Editing an antibody Fv against a bacterial DUF6916 protein

A phenylalanine on a beta strand, with valines and isoleucines for neighbours, marks this site on a bacterial DUF6916 domain-containing protein. Around that hydrophobic patch lie glutamates, a loop glutamine and a loop arginine. The binder is an antibody Fv. Every structure and outcome here is computed, not measured, with effects on binding inferred from how well each modelled interface rates.

Target, possibly one domain of the full protein: MLEKVEKAMFEPHLGELFQLGSDDAALLQVKLVEVNSLGSKPQENELREPFSLVFKDEQEESLPQGIYALNHEKLGQLDIFLVPIGPAREDGFLYEAVFA

Starting Fv: VH: QVQLVQSGGEVKKPGASVKVSCKASGYTFTQYFLSWVRQAPGQGLEWMGWILAVMGMTNYEQKFQGRVTMTTDTSTGTAYMELRSLTSDDTAVYYCARISLRRDRRRGSSALDVWGQGTTVTVSS VL: DIQLTQSPDSLAVSLGERATINCKSSQSILKEALGKDQLAWYQQKPGQPPKLLIYWASYRQSGVPDRFSGSGSGTDFTLTISSLQAEDVAVYYCQQYLNYRYTFGGGTKVDIK

Co-folded model of the target and the binder:
Amino acid sequence: MLEKVEKAMFEPHLGELFQLGSDDAALLQVKLVEVNSLGSKPQENELREPFSLVFKDEQEESLPQGIYALNHEKLGQLDIFLVPIGPAREDGFLYEAVFA
Amino acid sequence: QVQLVQSGGEVKKPGASVKVSCKASGYTFTQYFLSWVRQAPGQGLEWMGWILAVMGMTNYEQKFQGRVTMTTDTSTGTAYMELRSLTSDDTAVYYCARISLRRDRRRGSSALDVWGQGTTVTVSS
Amino acid sequence: DIQLTQSPDSLAVSLGERATINCKSSQSILKEALGKDQLAWYQQKPGQPPKLLIYWASYRQSGVPDRFSGSGSGTDFTLTISSLQAEDVAVYYCQQYLNYRYTFGGGTKVDIK
Repeated sequence: MLEKVEKAMFEPHLGELFQLGSDDAALLQVKLVEVNSLGSKPQENELREPFSLVFKDEQEESLPQGIYALNHEKLGQLDIFLVPIGPAREDGFLYEAVFA
Repeated sequence: QVQLVQSGGEVKKPGASVKVSCKASGYTFTQYFLSWVRQAPGQGLEWMGWILAVMGMTNYEQKFQGRVTMTTDTSTGTAYMELRSLTSDDTAVYYCARISLRRDRRRGSSALDVWGQGTTVTVSS
Repeated sequence: DIQLTQSPDSLAVSLGERATINCKSSQSILKEALGKDQLAWYQQKPGQPPKLLIYWASYRQSGVPDRFSGSGSGTDFTLTISSLQAEDVAVYYCQQYLNYRYTFGGGTKVDIK
């Protein structure tokens, strides 16, 4: 079950490719380019440090904000809420997934 | 027309709880984060936290952690903020505000683009 | 935690004159991959909720008059009202949103001299 996803799971996979899809169909291949902390570790009874992942699509297509299936060969599949954040400084388009 | 309409003002005694509602219309409620911000009389704006409507995922400012609960009812497009163990320091106007969607270079990114009218909560003995 | 300091706390400006409001952040609020500073400006008139004016430090929200402009980068930001109108009497707030953890400046009250 993926509700206990933590920042440390993604850090080893910086620069690696992930697949975004819906209904078991891949829509887009994206590269993990940032893993960010969004605050300090939670107090007692809290399970995880809030974090975000930034993905880059090499094609300048835009997916609407919403829920997507994120797939990685080693991490498996999880549902994420993806926010399109704009064109990268260079080529590509950026998306961010927030885990709080 | 995108709108956020909040519940009416409330008077509470210290130690009570208050639950403020925020009814959204004119956009796809489940595709946005919603933020709660408060303003004490004569003071500035203070961010309390946000909720992602579709997943119920929340992120609270540390000051409110343990006292605040944010929820949504996606069937009615309504967000709720409950603040417990009230003191006179909690007297304020409470706002809900939508975190903007970014699709192109001209739209705001993560800024608060639509605000509710505010709900005055007064905590007095 | 990113702190925002606004200056001045208040100012009075003659109608038609320029008003300048400063906001300093305690650290960079640049979203590196995007190349945009994650700073917004809001106007709050008496008895009303805040209204978004500027995002990404310098981009005007739709419907905002062009006398409002934002500038700056890194840690130092400015809101300029090029020709103050009577309807611009308000409190102005800067706000950062870099890490989905929002902080506001203390506000700057603008009045007519």

Positions run sequentially along each chain, without any antibody numbering scheme. At the start, heavy-chain F33, L52 and V54 gather around the target's phenylalanine, F81, while heavy-chain W50 and M57 cover target V98. Light-chain K31 and E32 form salt bridges with target E96 and R89. Each candidate is built on the baseline, the best design so far, and compared with it.

The first candidate makes two light-chain edits, L to G at position 34 and R to S at position 101. The leucine rests on target G86 and the arginine on target L38. Computed against the baseline, the pair is about flat for binding and is not kept. The glycine only grazes target P87 and L94, the serine finds no lasting partner, and light-chain A33 loses its backbone hydrogen bond to target R89. Neither original side chain seems essential.

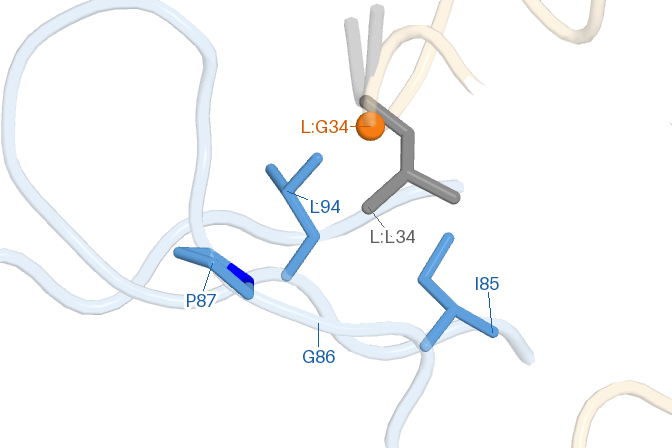
Light-chain L to G at position 34 near target I85, G86, P87 and L94, with the old side chain gray, the new one orange and target residues blue. These views use one predicted model apiece and draw its polar contacts as dashes; only those that persist from model to model count as bonds in the text.

Next come heavy-chain M to Q at position 57 and light-chain N to S at position 99. The methionine lies across target V98, F99 and A100, and the asparagine touches target L38. Swap these in and the predicted binder ends up far weaker, so the baseline stands. No reliable pose emerges. A polar amide may be a poor cover for that hydrophobic stretch, though the two edits cannot be separated.

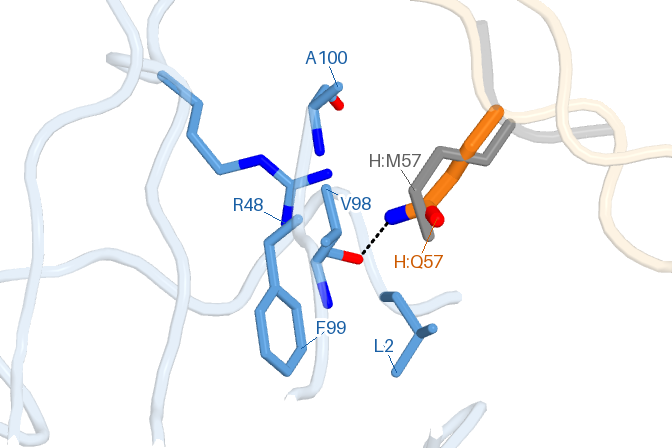
Heavy-chain M to Q at position 57, with target V98, F99 and A100.

Heavy-chain W to V at position 50 is paired with light-chain L to G at position 34. The tryptophan covers target V98 and A100, and the leucine meets target G86. Against the target, the pair makes for a far worse binder in prediction and is dropped. The complex has no dependable arrangement. Since the glycine was tolerated in the first candidate, suspicion falls on losing the broad tryptophan ring, although that edit is not tested alone.

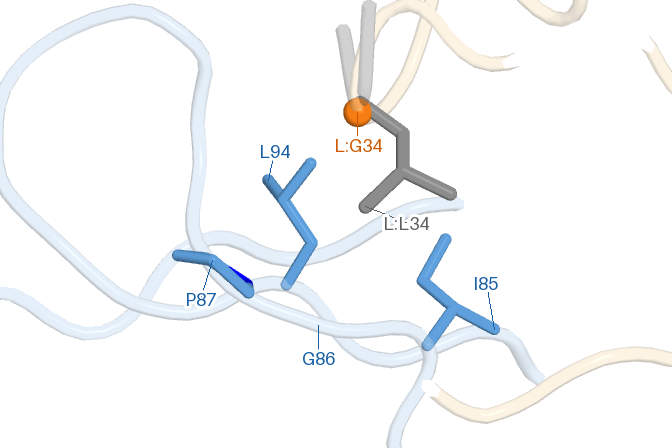
Light-chain L to G at position 34, with target I85, G86, P87 and L94.

Heavy-chain L to V at position 52 shortens a CDR-H2 side chain that leans on target F81. Against the baseline, it likely loses on predicted binding and is set aside. The valine still reaches F81, and heavy-chain F33 adds contact with target V83, so the contacts alone do not explain the loss. Leucine's extra length may give a closer fit against the ring.

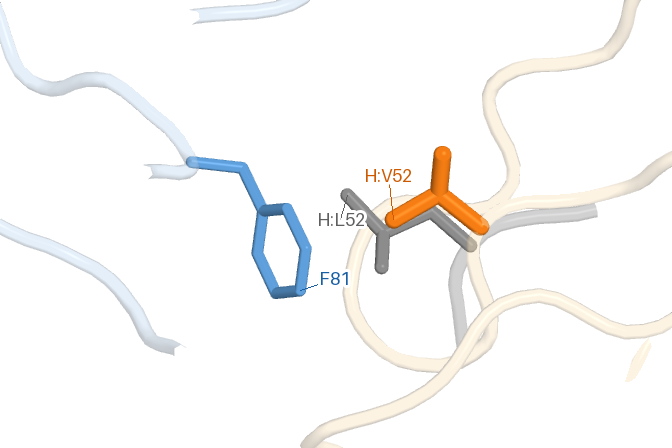
Heavy-chain L to V at position 52, beside target F81.

The next candidate combines heavy-chain R to F at position 105 with light-chain L to Q at position 30. The old residues merely brush target P87 and R89, respectively. We'd expect binding roughly on par with the baseline's, and neither edit is kept. The phenylalanine stays peripheral, near target P87 and F93. The glutamine hydrogen-bonds to target R89, and light-chain R101 to the backbone of target L38. However, light-chain E32 loses its salt bridge with R89 and sits near the like-charged target E34, so gains and losses may cancel.

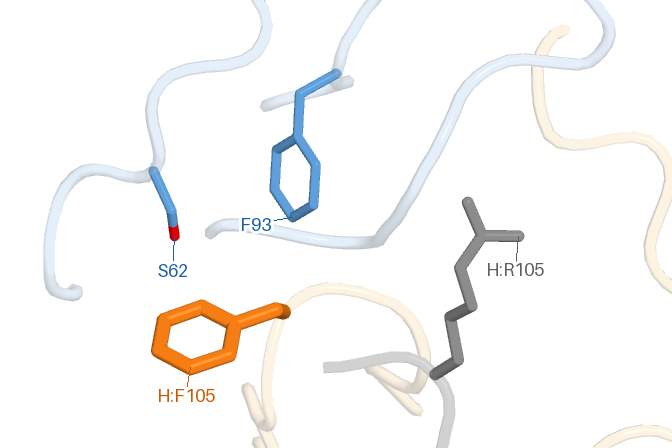
Heavy-chain R to F at position 105, with target S62 and F93 and the old binder laid onto the new pose.

Heavy-chain F to P at position 33 comes with light-chain R to G at position 101. The phenylalanine spans target F81 and V98, and the arginine lies on target L38. Predicted affinity sinks far below the baseline, and the candidate is discarded. No trustworthy pose is found. Proline removes an aromatic ring and constrains the CDR-H1 backbone. It is the likelier cause, since serine was tolerated at light-chain 101, but glycine there could also contribute.

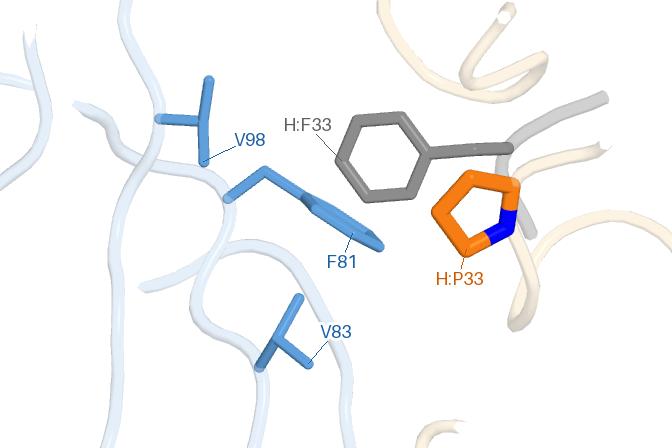
Heavy-chain F to P at position 33, with target F81, V83 and V98.

Two conservative edits follow, heavy-chain R to K at position 102 and light-chain L to V at position 34. The arginine contacts target I85 and the leucine target G86. The computed comparison is about flat for binding, leaving the baseline unchanged. The lysine lies along target V83, P84 and I85, and the valine meets I85 and G86. Each keeps its predecessor's chemical character, which may be why the wider contact brings no clear gain.

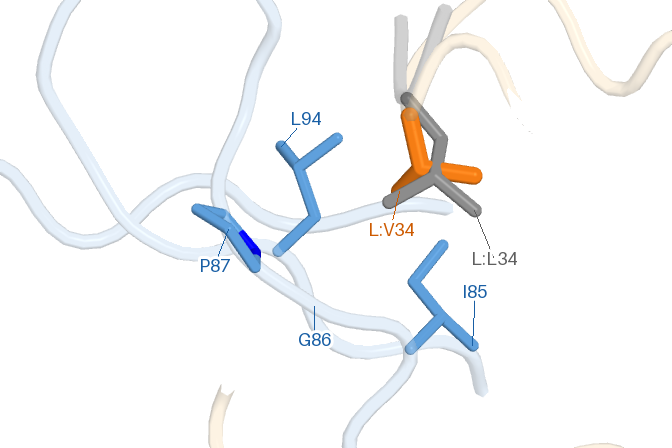
Light-chain L to V at position 34, with target I85, G86, P87 and L94.

Heavy-chain R to G at position 105 removes a CDR-H3 side chain that only skims target P87. Swap it in and the modelled binder ends up binding much like the baseline, which stays. The glycine lightly touches target S62 and F93. With both phenylalanine and glycine tolerated, this position appears to ask little of its side chain.

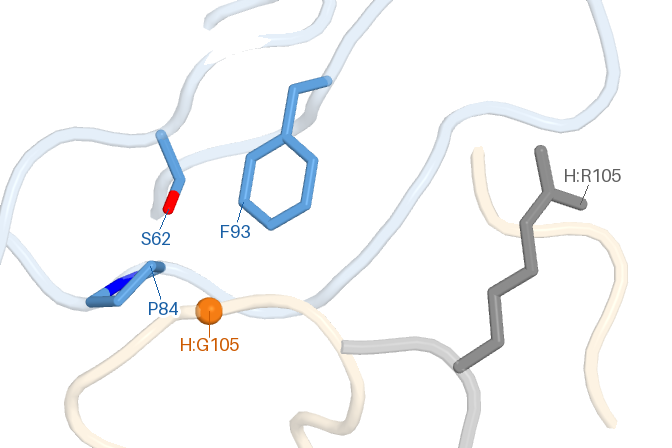
Heavy-chain R to G at position 105, with target S62, P84 and F93 and the old binder laid onto the new pose.

Heavy-chain R to G at position 102 removes the CDR-H3 side chain resting on target I85. Against the target, this makes for a better predicted binder, and it becomes the baseline. The glycine barely reaches target Q65, P84 and I85, while light-chain R101 gains a hydrogen bond to the backbone of target L38. Lysine here brought no gain in its pair, so a long, charged side chain may be awkward beside this hydrophobic strand. Glycine may also let the loop settle more easily.

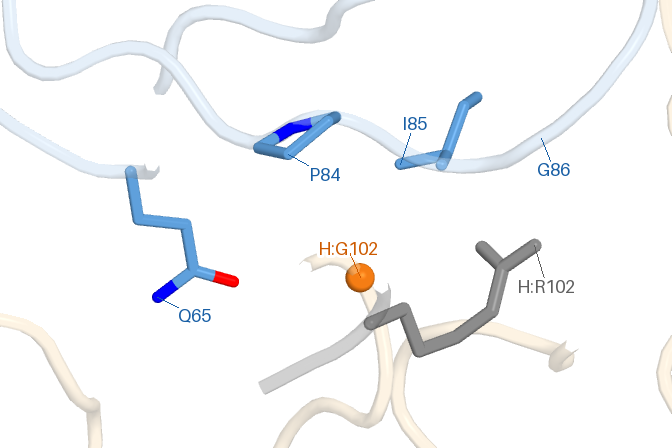
Heavy-chain R to G at position 102, with target Q65, P84, I85 and G86.

Heavy-chain S to T at position 100 adds a methyl group to a residue with no consistent target contact. Against the baseline, it likely ties on computed binding and is not kept. The threonine finds no partner either. Heavy-chain N59 and R105 lose hydrogen bonds to the backbones of target L38 and E60, and R105 leaves target F93, which suggests these contacts are dispensable.

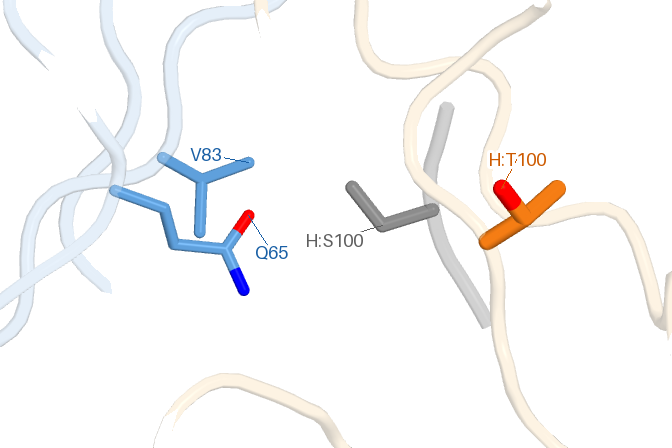
Heavy-chain S to T at position 100, with target Q65 and V83.

Heavy-chain S to T at position 109 alters another serine that makes no regular contact with the target. For this variant we'd expect binding about on par with the baseline's, so the serine stays. The threonine just grazes target I85, probably too lightly to matter.

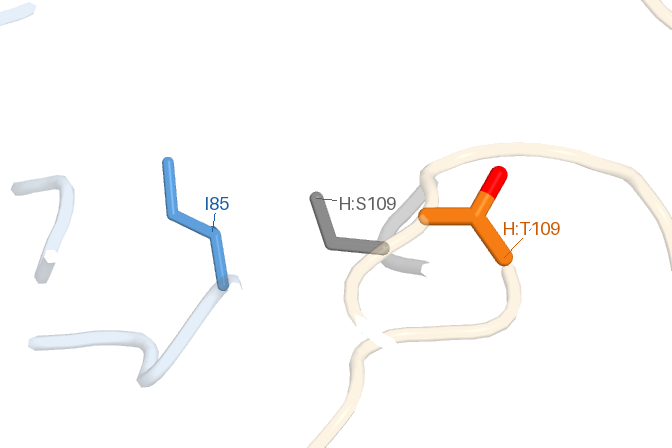
Heavy-chain S to T at position 109, near target I85.

The next candidate makes two heavy-chain edits, L to T at position 101 and G to S at position 108. Neither old residue holds a stable target contact in the current baseline. Predicted affinity rises above the baseline, and both edits are carried forward. The threonine sits against target Q65, and the serine forms a backbone-to-backbone hydrogen bond with target P84. Heavy-chain R105 leaves target E60 and F93 to hydrogen-bond with the Q65 backbone, while light-chain R101 loses its bond to target L38. CDR-H3 seems to find a better register along the target, but neither edit can take the credit alone.

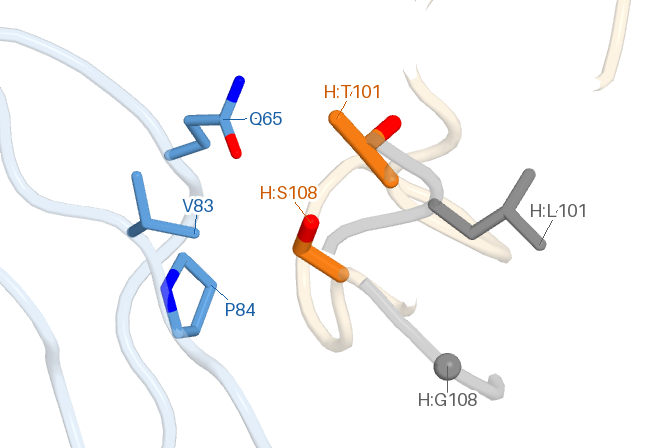
Heavy-chain G to S at position 108 and L to T at position 101, with target Q65, V83 and P84 and the old binder laid onto the new pose.

Heavy-chain Y to L at position 32 joins heavy-chain S to V at position 108. The tyrosine brushes target Q65 and F81, and the serine holds the backbone bond to target P84. Computed against the baseline, the pair is negative for binding and is dropped. The leucine has no lasting contact, and the valine rests on target P84 and I85 without that bond. Heavy-chain F33 loses target F81 and V83, and heavy-chain R105 loses a backbone bond to Q65. A new hydrogen bond from heavy-chain T101 to Q65 and a salt bridge from light-chain K31 to target E34 apparently do not compensate. Either edit could be responsible.

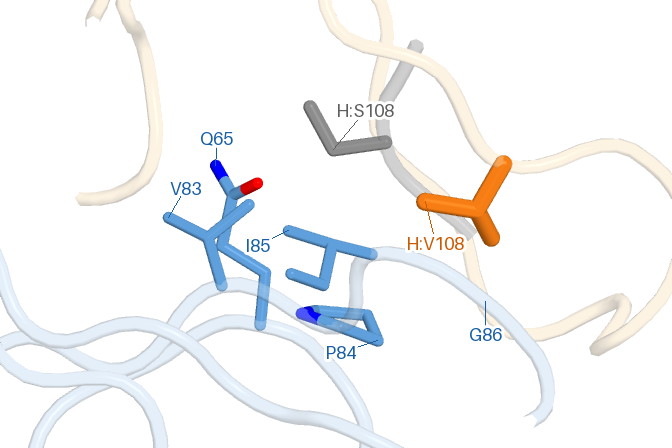
Heavy-chain S to V at position 108, with target Q65, V83, P84, I85 and G86.

Heavy-chain S to L at position 110 comes with light-chain Y to W at position 100. The serine has no steady partner, while the tyrosine lies on target E96 and V98 and hydrogen-bonds to E96. Swap in both and the predicted binder ends up stronger, making this the new baseline. The tryptophan keeps those interactions and also reaches target L38, plausibly because the indole offers more surface while still donating a hydrogen bond. The leucine stays off the target but could shape CDR-H3. There, heavy-chain T101 and G102 take over hydrogen bonding to target Q65 from R105, and T101 meets target V83 as heavy-chain F33 leaves it. The credit belongs to the pair.

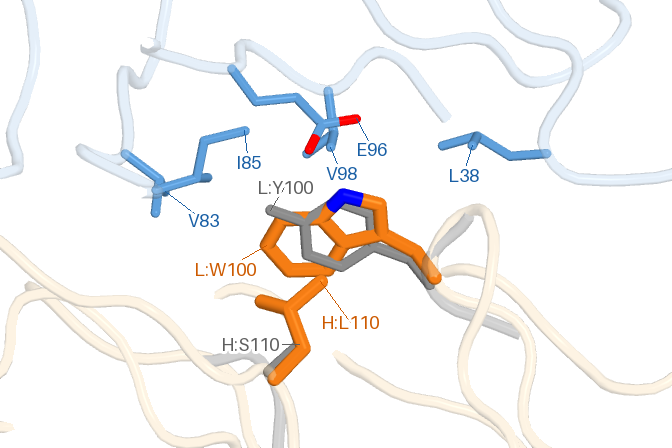
Light-chain Y to W at position 100 and heavy-chain S to L at position 110, with target L38, V83, I85, E96 and V98.

Heavy-chain R to G at position 106 removes a side chain lying against target F93. Against the target, this makes for an essentially unchanged binder in prediction, and the arginine stays. The glycine skims target S62, F93 and the stretch from P84 to G86. Heavy-chain F33 regains target V83, and heavy-chain R105 leaves target P64. The contact with F93 seems to contribute little.

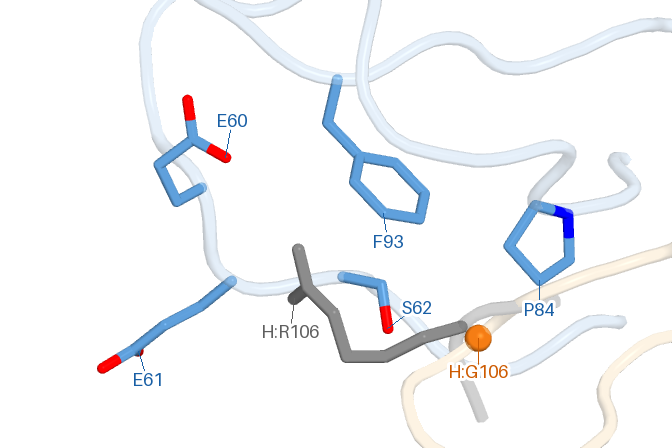
Heavy-chain R to G at position 106, with target E60, E61, S62, P84 and F93.

Heavy-chain V to I at position 54 enlarges a residue seated on target I67 and F81. Against the baseline, it likely ties on modelled binding and is not adopted. The isoleucine has the same partners, while light-chain N99 shifts from target N36 to L38. Either branched hydrophobic residue appears to fill this spot.

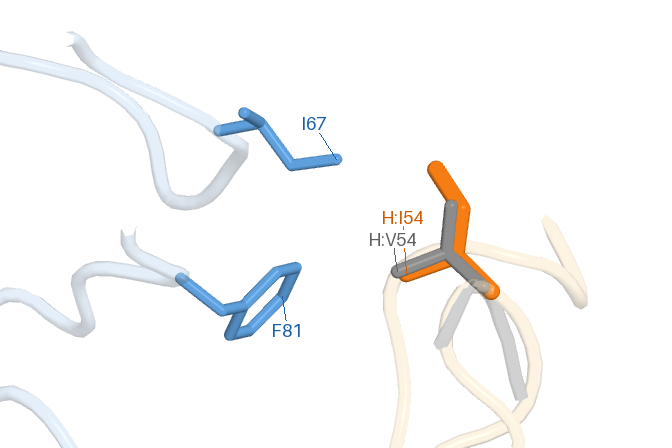
Heavy-chain V to I at position 54, beside target I67 and F81.

Heavy-chain R to S at position 105 is combined with heavy-chain R to G at position 106. The arginines touch target P64 and F93, respectively. We'd expect binding about on par with the baseline's, so both remain. The replacements make only glancing contacts, including target S62 and F93, and heavy-chain F33 again picks up target V83. Despite the glutamates in the nearby target loop, these positive charges seem unnecessary.

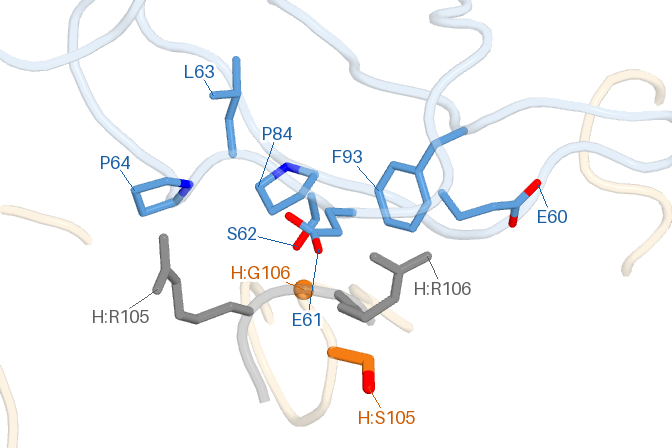
Heavy-chain R to G at position 106 and R to S at position 105, with target E60, E61, S62, P64 and F93.

Heavy-chain S to D at position 108 is paired with light-chain K to L at position 31. The serine now hydrogen-bonds to the backbones of target P84 and I85. The lysine forms salt bridges with target E34 and E96, and both residues lean on I85. Predicted affinity sinks below the baseline, and neither edit is kept. The aspartate and leucine retain only faint contacts, without those bonds. Heavy-chain R105 and R106 come off target P64 and F93, and light-chain A33 no longer rests on E34. Aspartate cannot donate a hydrogen bond as serine's hydroxyl does, and leucine cannot pair with glutamate, so either could explain the loss.

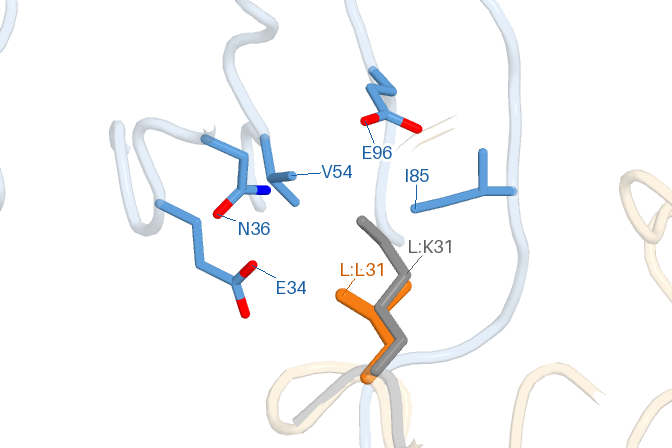
Light-chain K to L at position 31, with target E34, N36, V54, I85 and E96.

The best design overall carries heavy-chain T101, G102, S108 and L110, plus light-chain W100. Its modelled interface is confident, and it is predicted to bind far better than the starting Fv.

Final Fv: VH: QVQLVQSGGEVKKPGASVKVSCKASGYTFTQYFLSWVRQAPGQGLEWMGWILAVMGMTNYEQKFQGRVTMTTDTSTGTAYMELRSLTSDDTAVYYCARISTGRDRRRSSLALDVWGQGTTVTVSS VL: DIQLTQSPDSLAVSLGERATINCKSSQSILKEALGKDQLAWYQQKPGQPPKLLIYWASYRQSGVPDRFSGSGSGTDFTLTISSLQAEDVAVYYCQQYLNWRYTFGGGTKVDIK

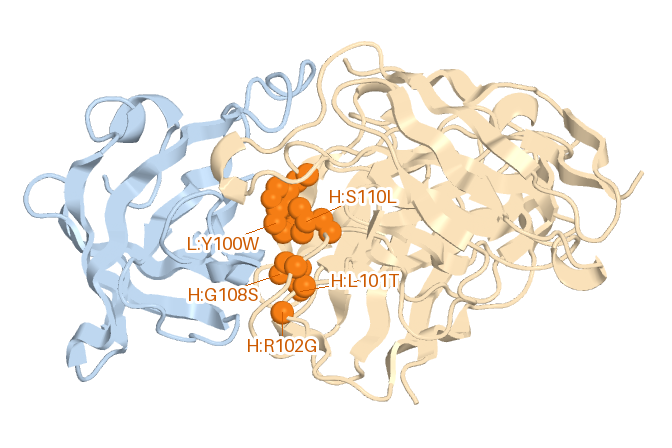
The whole final complex, with the target pale blue, the binder pale orange and side chains that differ from the start as orange spheres.

The predictions favor firm hydrophobic cover of target F81 and V98. That means keeping heavy-chain F33, W50 and M57, with leucine at 52 and valine or isoleucine at 54. They also favor light-chain W100, spanning target L38, E96 and V98, and a lysine at light-chain 31 between target E34 and E96. Along target Q65 and V83 to I85, they favor small residues able to hydrogen-bond through side chain or backbone: heavy-chain T101, G102 and S108, with L110 off the target. Heavy-chain 105 and 106 and light-chain 34 look permissive.

The changes to avoid are shrinking the hydrophobic cover or making it polar, proline at heavy-chain 33, a long cationic side chain at heavy-chain 102, valine or aspartate at heavy-chain 108, and loss of the charge at light-chain 31. Only the preferences for leucine at heavy-chain 52 and glycine at 102 rest on single edits. The others are inferred from paired edits and modelled contacts.